Side-chain substitutions at the interface of a minibinder with a Polynucleobacter response regulator

The target is a response regulator transcription factor from an unclassified Polynucleobacter, possibly a single domain of the full protein. Its binding site combines hydrophobic and charged residues from helices, strands and adjoining loops.

Target sequence: MLATETLKNKSVVYVIDNDQTIRESFSLLLGENGYAVSCHENAESFLSSLDATKQLSISCALLDVNLSNLSGIDLQRTLINKGINLPLAFVTGSSEVATAVAALKQGAFDYIQKPIQKDVLCNLVAEMLFKAHLDRQKFAEANAIKALFKTLTSREIQILELVVAGRSNKQIGLELNISIKTVEQHRSNIMEKLQVKRPSGLLHLVFKYQKSLPHNQTNYTP

Starting sequence of the 93-residue minibinder: DQSGVFRVLGLVKLLIFAKRNPNGTEEYYRWIADELERAYPAVEESITPEFLEYLIDLVEREAESDNEIARRSMNRARRILREGRRRLRRRNQ

The predicted pose of the binder on its target:
Amino acid sequence: MLATETLKNKSVVYVIDNDQTIRESFSLLLGENGYAVSCHENAESFLSSLDATKQLSISCALLDVNLSNLSGIDLQRTLINKGINLPLAFVTGSSEVATAVAALKQGAFDYIQKPIQKDVLCNLVAEMLFKAHLDRQKFAEANAIKALFKTLTSREIQILELVVAGRSNKQIGLELNISIKTVEQHRSNIMEKLQVKRPSGLLHLVFKYQKSLPHNQTNYTP
Amino acid sequence: DQSGVFRVLGLVKLLIFAKRNPNGTEEYYRWIADELERAYPAVEESITPEFLEYLIDLVEREAESDNEIARRSMNRARRILREGRRRLRRRNQ
Repeated sequence: MLATETLKNKSVVYVIDNDQTIRESFSLLLGENGYAVSCHENAESFLSSLDATKQLSISCALLDVNLSNLSGIDLQRTLINKGINLPLAFVTGSSEVATAVAALKQGAFDYIQKPIQKDVLCNLVAEMLFKAHLDRQKFAEANAIKALFKTLTSREIQILELVVAGRSNKQIGLELNISIKTVEQHRSNIMEKLQVKRPSGLLHLVFKYQKSLPHNQTNYTP
Repeated sequence: DQSGVFRVLGLVKLLIFAKRNPNGTEEYYRWIADELERAYPAVEESITPEFLEYLIDLVEREAESDNEIARRSMNRARRILREGRRRLRRRNQ
């Protein structure tokens, strides 16, 4: 009733299933437990709804694998390709282990065979919404860090890289052909811009920033 | 890392799903067990004793199988979780 009830009021549970009986059953059960539910009979309706909301709500999705036109697994892949980080679980009549493994490999939260018990469904939804909340907090922190790094000049980035590499002020000055006093001024500005009081905090923030970067900086991306 | 704890739960559940369905292959069982072994250390400091006991109970209730590969994979998962419990108990002393 306390923190969980607050999260329910700020959340949307998507149900994507071509069976109207399933959509109505889940909507009623989850609604009786305080969840706002958005039902869709196909992947296209769901995707349109997500675009319209611009993903402002904390949300999760319950998908059937066997959808018209675009399968549940293909929908999952589409969400990944769009960069949508939405916890999702498959609730389906399918018993194919290969499909369940594929879903989990792609990052599905769970894969559950119908019929599903009321308490299992509600617990699953609560767990997914809690994960969505944590993911949103991590995304907000990453964006705040990125914004701080965007305030750095090219020269400040050069100096920061040498600081992280362990160079002394003298070494940095020699490498960049500037005075030690100029290096000290740049380091002070960097610390102020990045809102860091101690050198150890600087290294920690750089690590967080590097983790927030997309992997398209690796040689694995064609 | 709470996201990693949810992944460990998902892998345990997937292993049980595969055990309960006749079309599971050795390749799928092996992948699940390998992934669980790789994923568990990353969450060891985040997992609560209560949640770890829940995971162990899930696996122990499903340990029996006529399928040798399924049984081995369930036993492997059980060992991973039980060793984690031993390490957790030592840390809390």

All structures and binding outcomes described here are computational predictions, not measurements.

In the starting design, the binder's first helix lies across the site, with Phe6 near target Phe130 and Phe17 near target Val97. The following loop meets target Ser95 to Val97, and the second helix covers target Val101. Each round applies one or more substitutions to the parent, meaning the best design so far, and is judged against it. Substitutions always refer to the binder.

Round 1. The substitution p.Ala18Asn weakens predicted affinity for the target. In the parent, Ala18 of the first helix rests against target Val97, whereas the variant cannot be placed reliably on the target. A larger, polar amide plausibly fits poorly where a methyl group meets a hydrophobic side chain. The parent is retained.

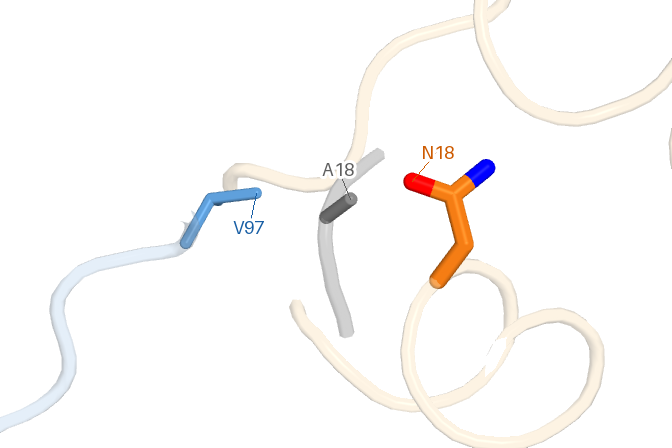
Close-up of p.Ala18Asn beside target Val97, with the old side chain gray, the new one orange and target residues blue. Dashes in these pictures mark polar contacts in a single prediction; the text counts only contacts that most of the models share.

Round 2. With p.Asn23Pro, predicted binding goes down. Binder Asn23, in the loop, hydrogen-bonds to target Glu96 and to the backbone of target Ser95 and Val97. The variant has no dependable bound arrangement, but proline lacks the side-chain amide and restricts the backbone, either of which could explain the loss. Asn23 stays.

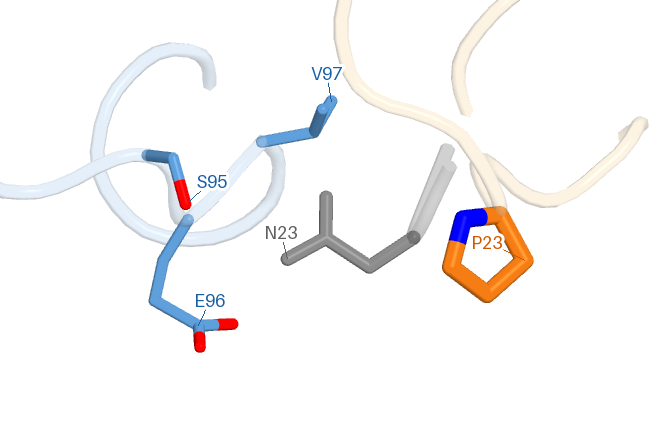
The p.Asn23Pro variant laid onto the parent's pose, with target Ser95, Glu96 and Val97.

Round 3. In terms of predicted binding, p.Asn23Asp + p.Ile32Asn is a step backward from the parent. Aspartate removes the loop side chain's hydrogen-bond donor and would bring negative charge near target Glu96. Binder Ile32, in the second helix, has no persistent target contact, although a polar replacement might disturb the binder's own packing. The variant's placement is uncertain, the effects cannot be separated, and both are dropped.

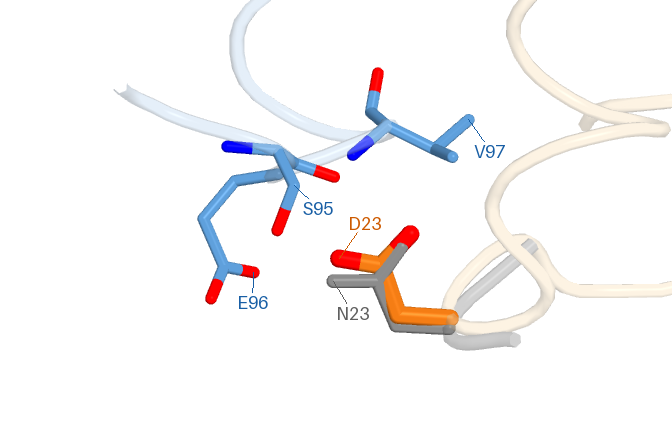
The p.Asn23Asp substitution superimposed on the parent's pose, beside target Ser95, Glu96 and Val97.

Round 4. For the p.Gln2Met + p.Asn23Gln variant, the interface is predicted to bind worse. Binder Gln2, at the start of the first helix, lies against target Leu134 in the parent. Glutamine at position 23 keeps the amide but adds a methylene, which may misalign it with the target backbone. Without a well-defined complex, neither substitution can be singled out, and the parent stands.

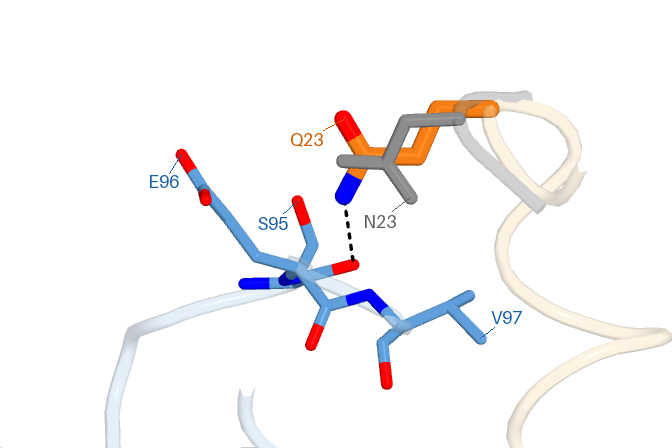
View of p.Asn23Gln with target Ser95, Glu96 and Val97.

Round 5. After p.Phe6Leu + p.Phe17Tyr, modelled binding of the target deteriorates. Binder Phe6 nestles among target Phe109, Phe130 and Lys131, while binder Phe17 meets target Ser95, Val97, Ala100 and Tyr111. Leucine offers less surface than the ring it replaces, and tyrosine adds a hydroxyl that may be hard to accommodate. Either could matter, since the new contacts are unresolved. Both phenylalanines remain.

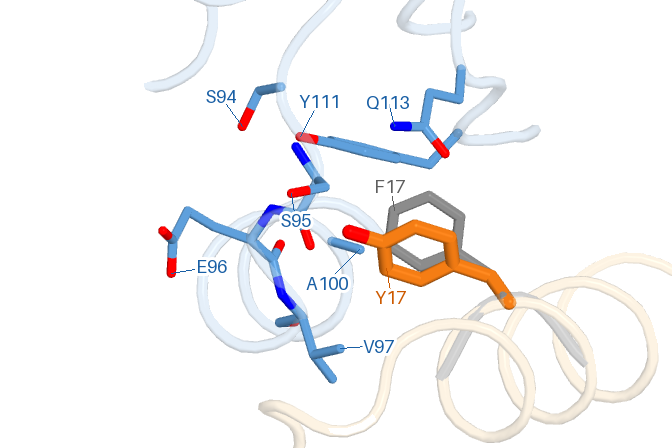
The p.Phe17Tyr substitution laid onto the parent's pose, among target residues including Ser95, Val97, Ala100 and Tyr111.

Round 6. The pair p.Phe6Gln + p.Gly24Lys lowers computed affinity and is discarded. Glutamine would present a polar group to target Phe109 and Phe130 in place of an aromatic ring. Binder Gly24 only grazes target Val97, but its flexibility may help shape the loop. No trustworthy binding geometry emerges to distinguish these explanations.

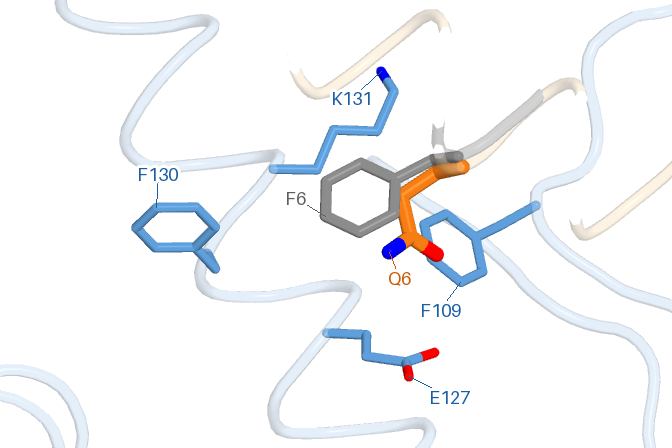
The p.Phe6Gln substitution overlaid on the parent's pose, with target Phe109, Glu127, Phe130 and Lys131.

Round 7. The effect of p.Tyr28Phe is that predicted binding falls. Binder Tyr28, in the second helix, lies over target Val97, Ala98 and Val101, and the variant has no assured position on this surface. Since only the hydroxyl is removed, a polar group appears useful here, although the parent's contacts reveal no hydrogen-bond partner for it on the target. The parent is unchanged.

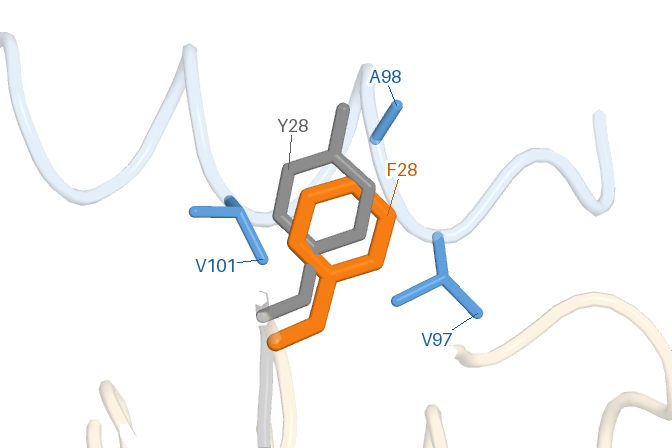
Close-up of p.Tyr28Phe against target Val97, Ala98 and Val101.

Round 8. In predicted binding, p.Ser3Asp + p.Ala33Ile is an improvement over the parent. Early in the first helix, Ser3 hydrogen-bonds to target Asp135; Asp3 instead forms salt bridges with target Lys131 and Lys138. These attractions seem to outweigh the nearby like charge of Asp135. Position 33, in the second helix, makes no lasting target contact with either side chain, but an indirect contribution cannot be excluded. Both substitutions are carried forward.

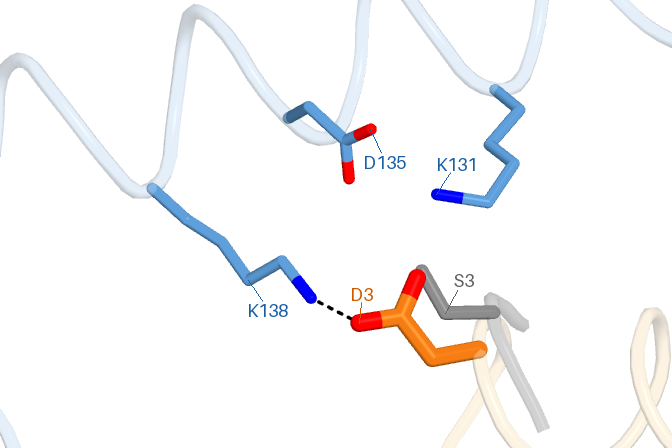
View of p.Ser3Asp with target Lys131, Asp135 and Lys138.

Round 9. The p.Ala18Asp + p.Asn21Gln variant is predicted to bind far worse than the new parent. Aspartate would put a charge against target Val97, a probable desolvation cost consistent with the result for asparagine at this position. Glutamine also lengthens the loop residue that touches target Ser95. The bound arrangement is too uncertain to apportion the loss, and neither is kept.

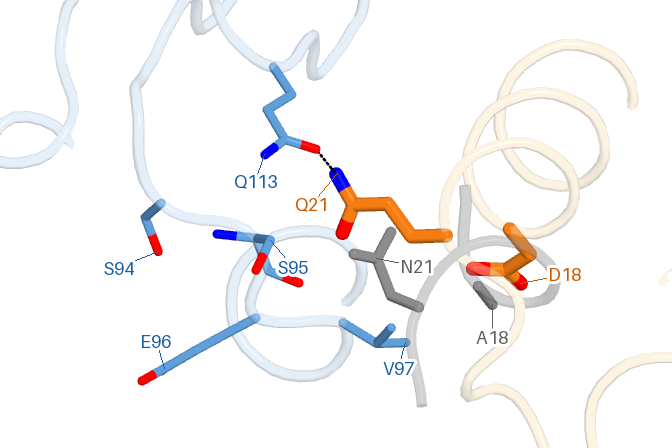
The p.Ala18Asp + p.Asn21Gln pair with target Ser94, Ser95, Glu96, Val97 and Gln113.

Round 10. Following p.Phe17Leu, computed binding deteriorates sharply. The parent's ring spans the surface between the target's Ser95 loop and Tyr111, and the leucine variant finds no convincing placement. Because leucine is also hydrophobic, the size and flat shape of phenylalanine probably matter. Phe17 is retained.

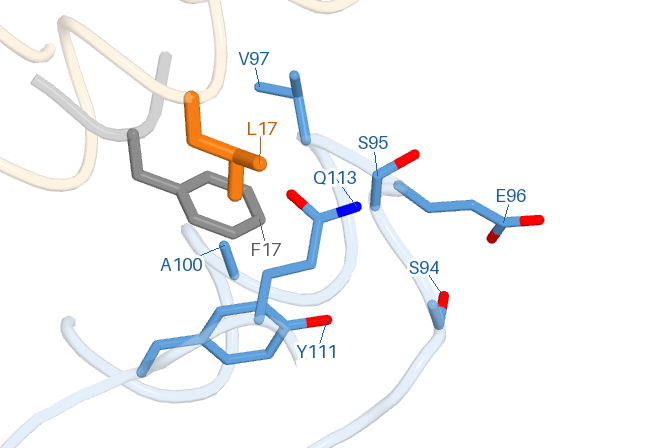
Close-up of p.Phe17Leu among target residues including Ser95, Val97, Ala100 and Tyr111.

Round 11. The substitution p.Lys13Arg improves predicted affinity for the target. In the current parent, Lys13 of the first helix presses against target Asp110 and forms salt bridges with both Asp110 and Glu127. Arg13 keeps the same partners, so the contacts alone do not explain the gain. Its broad guanidinium group may bridge the carboxylates with better geometry. Arg13 joins the parent.

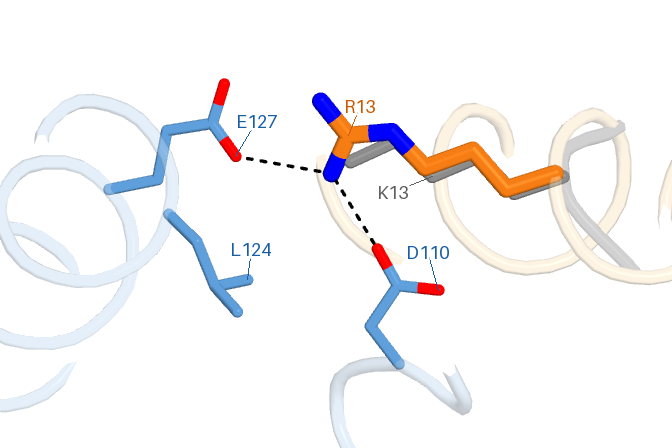
View of p.Lys13Arg with target Asp110, Leu124 and Glu127.

Round 12. When p.Tyr28Phe is made in this updated parent, predicted binding drops steeply. Here the phenylalanine is seen against target Val97, Ala98 and Val101, just as the tyrosine is, so no lost partner accounts for the result. The repeated loss again suggests that a wholly nonpolar side chain suits this position poorly. The substitution is rejected.

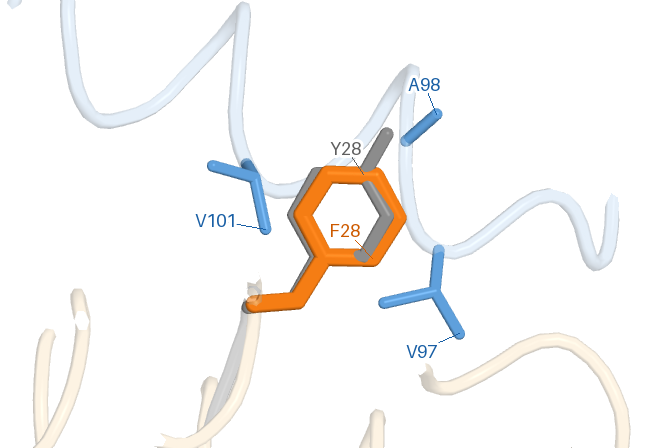
The p.Tyr28Phe substitution beside target Val97, Ala98 and Val101.

Round 13. In terms of modelled binding, p.Arg7Asp is a large step backward. Binder Arg7, in the first helix, hydrogen-bonds to the backbone of target Leu104. Aspartate is much shorter, oppositely charged and unable to donate such a bond. Any of these differences could contribute, and the variant's own contacts cannot be established. Arg7 remains.

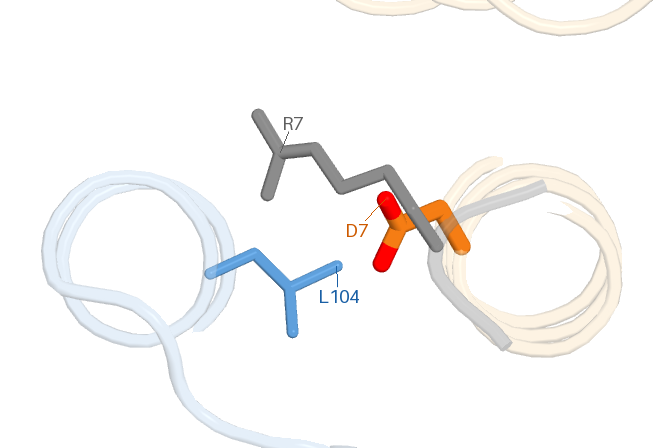
Close-up of p.Arg7Asp with target Leu104.

Round 14. For the p.Tyr28Asp variant, the interface is predicted to bind better. Asp28 still touches target Val97 and Val101 but loses Ala98, while binder Ile32 now comes against target Val101. The smaller side chain may let the second helix settle closer while preserving the polarity that phenylalanine lacks. No salt bridge to the target appears, so the role of the charge is unclear. This variant becomes the parent.

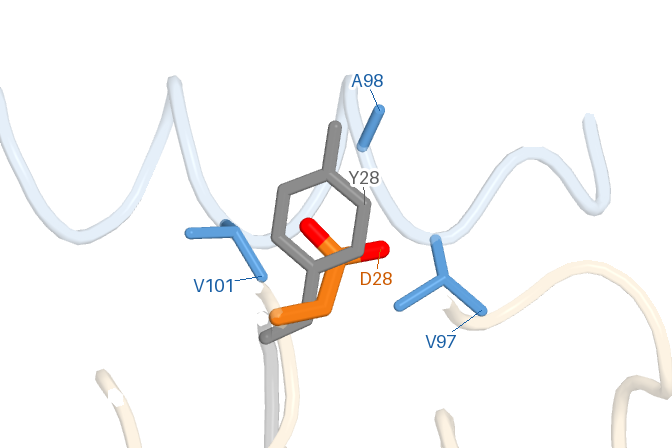
View of p.Tyr28Asp with target Val97, Ala98 and Val101.

Round 15. After p.Asn21Phe + p.Asn23Arg, predicted binding deteriorates greatly. In the binder's loop, Phe21 keeps the contact with target Ser95 and adds target Gln113. Arg23, however, merely brushes target Val97, giving up the hydrogen bonds to the Ser95 and Val97 backbone. Their loss is a likely cause, in keeping with earlier replacements of Asn23, though Phe21 may share responsibility. Neither is adopted.

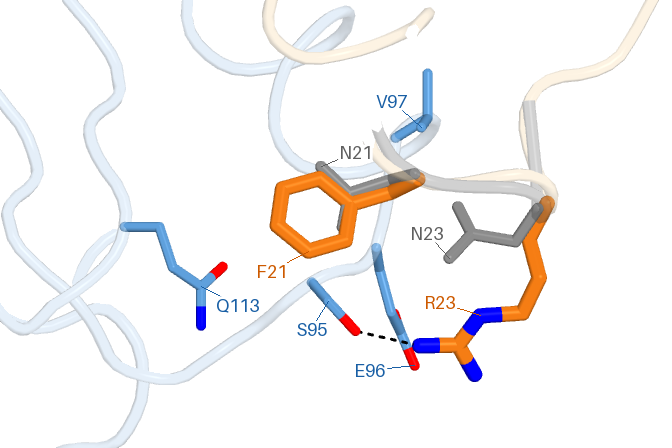
The p.Asn21Phe + p.Asn23Arg pair with target Ser95, Glu96, Val97 and Gln113.

Round 16. The pair p.Leu11Trp + p.Leu14Trp severely weakens predicted affinity. In the parent's first helix, Leu11 only just reaches target Leu104, whereas Leu14 fits against target Ala100, Val101 and Leu104. Bulky indole rings may overcrowd this patch, but the variant yields no reliable complex, and neither substitution is tested alone. Both leucines stay.

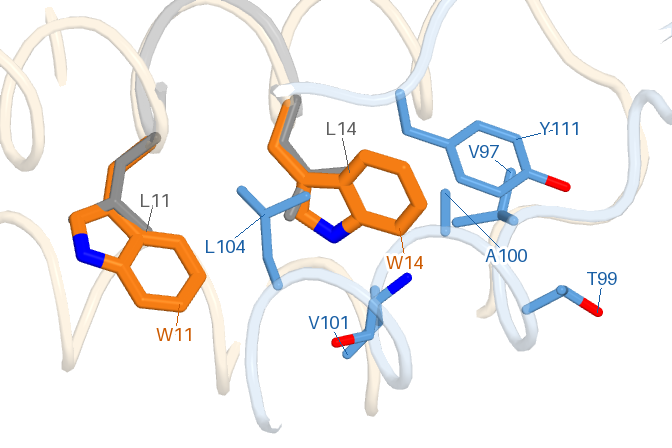
The p.Leu11Trp + p.Leu14Trp variant laid onto the parent's pose, near target residues including Ala100, Val101 and Leu104.

The best design overall comes from round 14 and carries p.Ser3Asp + p.Lys13Arg + p.Tyr28Asp + p.Ala33Ile. It is predicted to bind far better than the starting design, and its interface is modelled with confidence.

Final sequence: DQDGVFRVLGLVRLLIFAKRNPNGTEEDYRWIIDELERAYPAVEESITPEFLEYLIDLVEREAESDNEIARRSMNRARRILREGRRRLRRRNQ

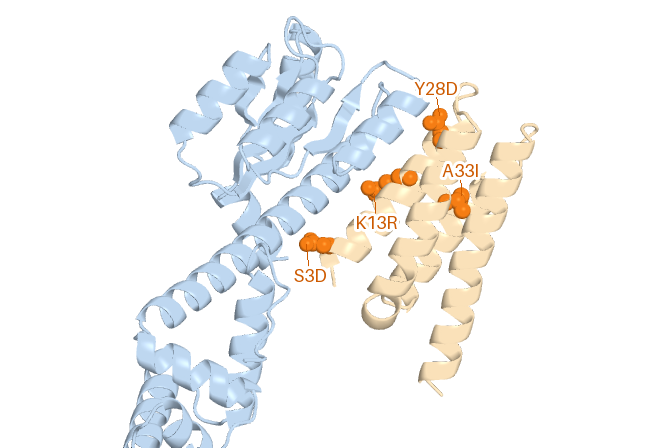
The whole final complex, with the target pale blue, the binder pale orange and side chains that differ from the start as orange spheres.

Taken together, the predictions favor a closely fitted hydrophobic face on the binder's first helix. Phe6 meets target Phe109 and Phe130, Leu14 covers target Ala100, Val101 and Leu104, Phe17 reaches target Tyr111, and the small Ala18 sits against target Val97. The evidence is most direct for positions 17 and 18, which are each substituted alone. On the second helix, Trp31 and Ile32 extend the packing around target Val101.

Around this face, the predictions favor specific polar side chains: arginine at position 13 between target Asp110 and Glu127, and asparagine at 23 against the backbone of target Ser95 and Val97. Aspartate at 3 complements target Lys131 and Lys138, although it is tested only together with Ile33. Position 28 does best with the small, polar aspartate despite its hydrophobic neighbors. Position 7 prefers arginine to aspartate, even though Arg7 is not among the final design's contacts. The predictions argue against replacing Asn23, placing a larger polar residue at 18, shrinking Phe17 to leucine, using phenylalanine at 28, or enlarging positions 11 and 14 together to tryptophan.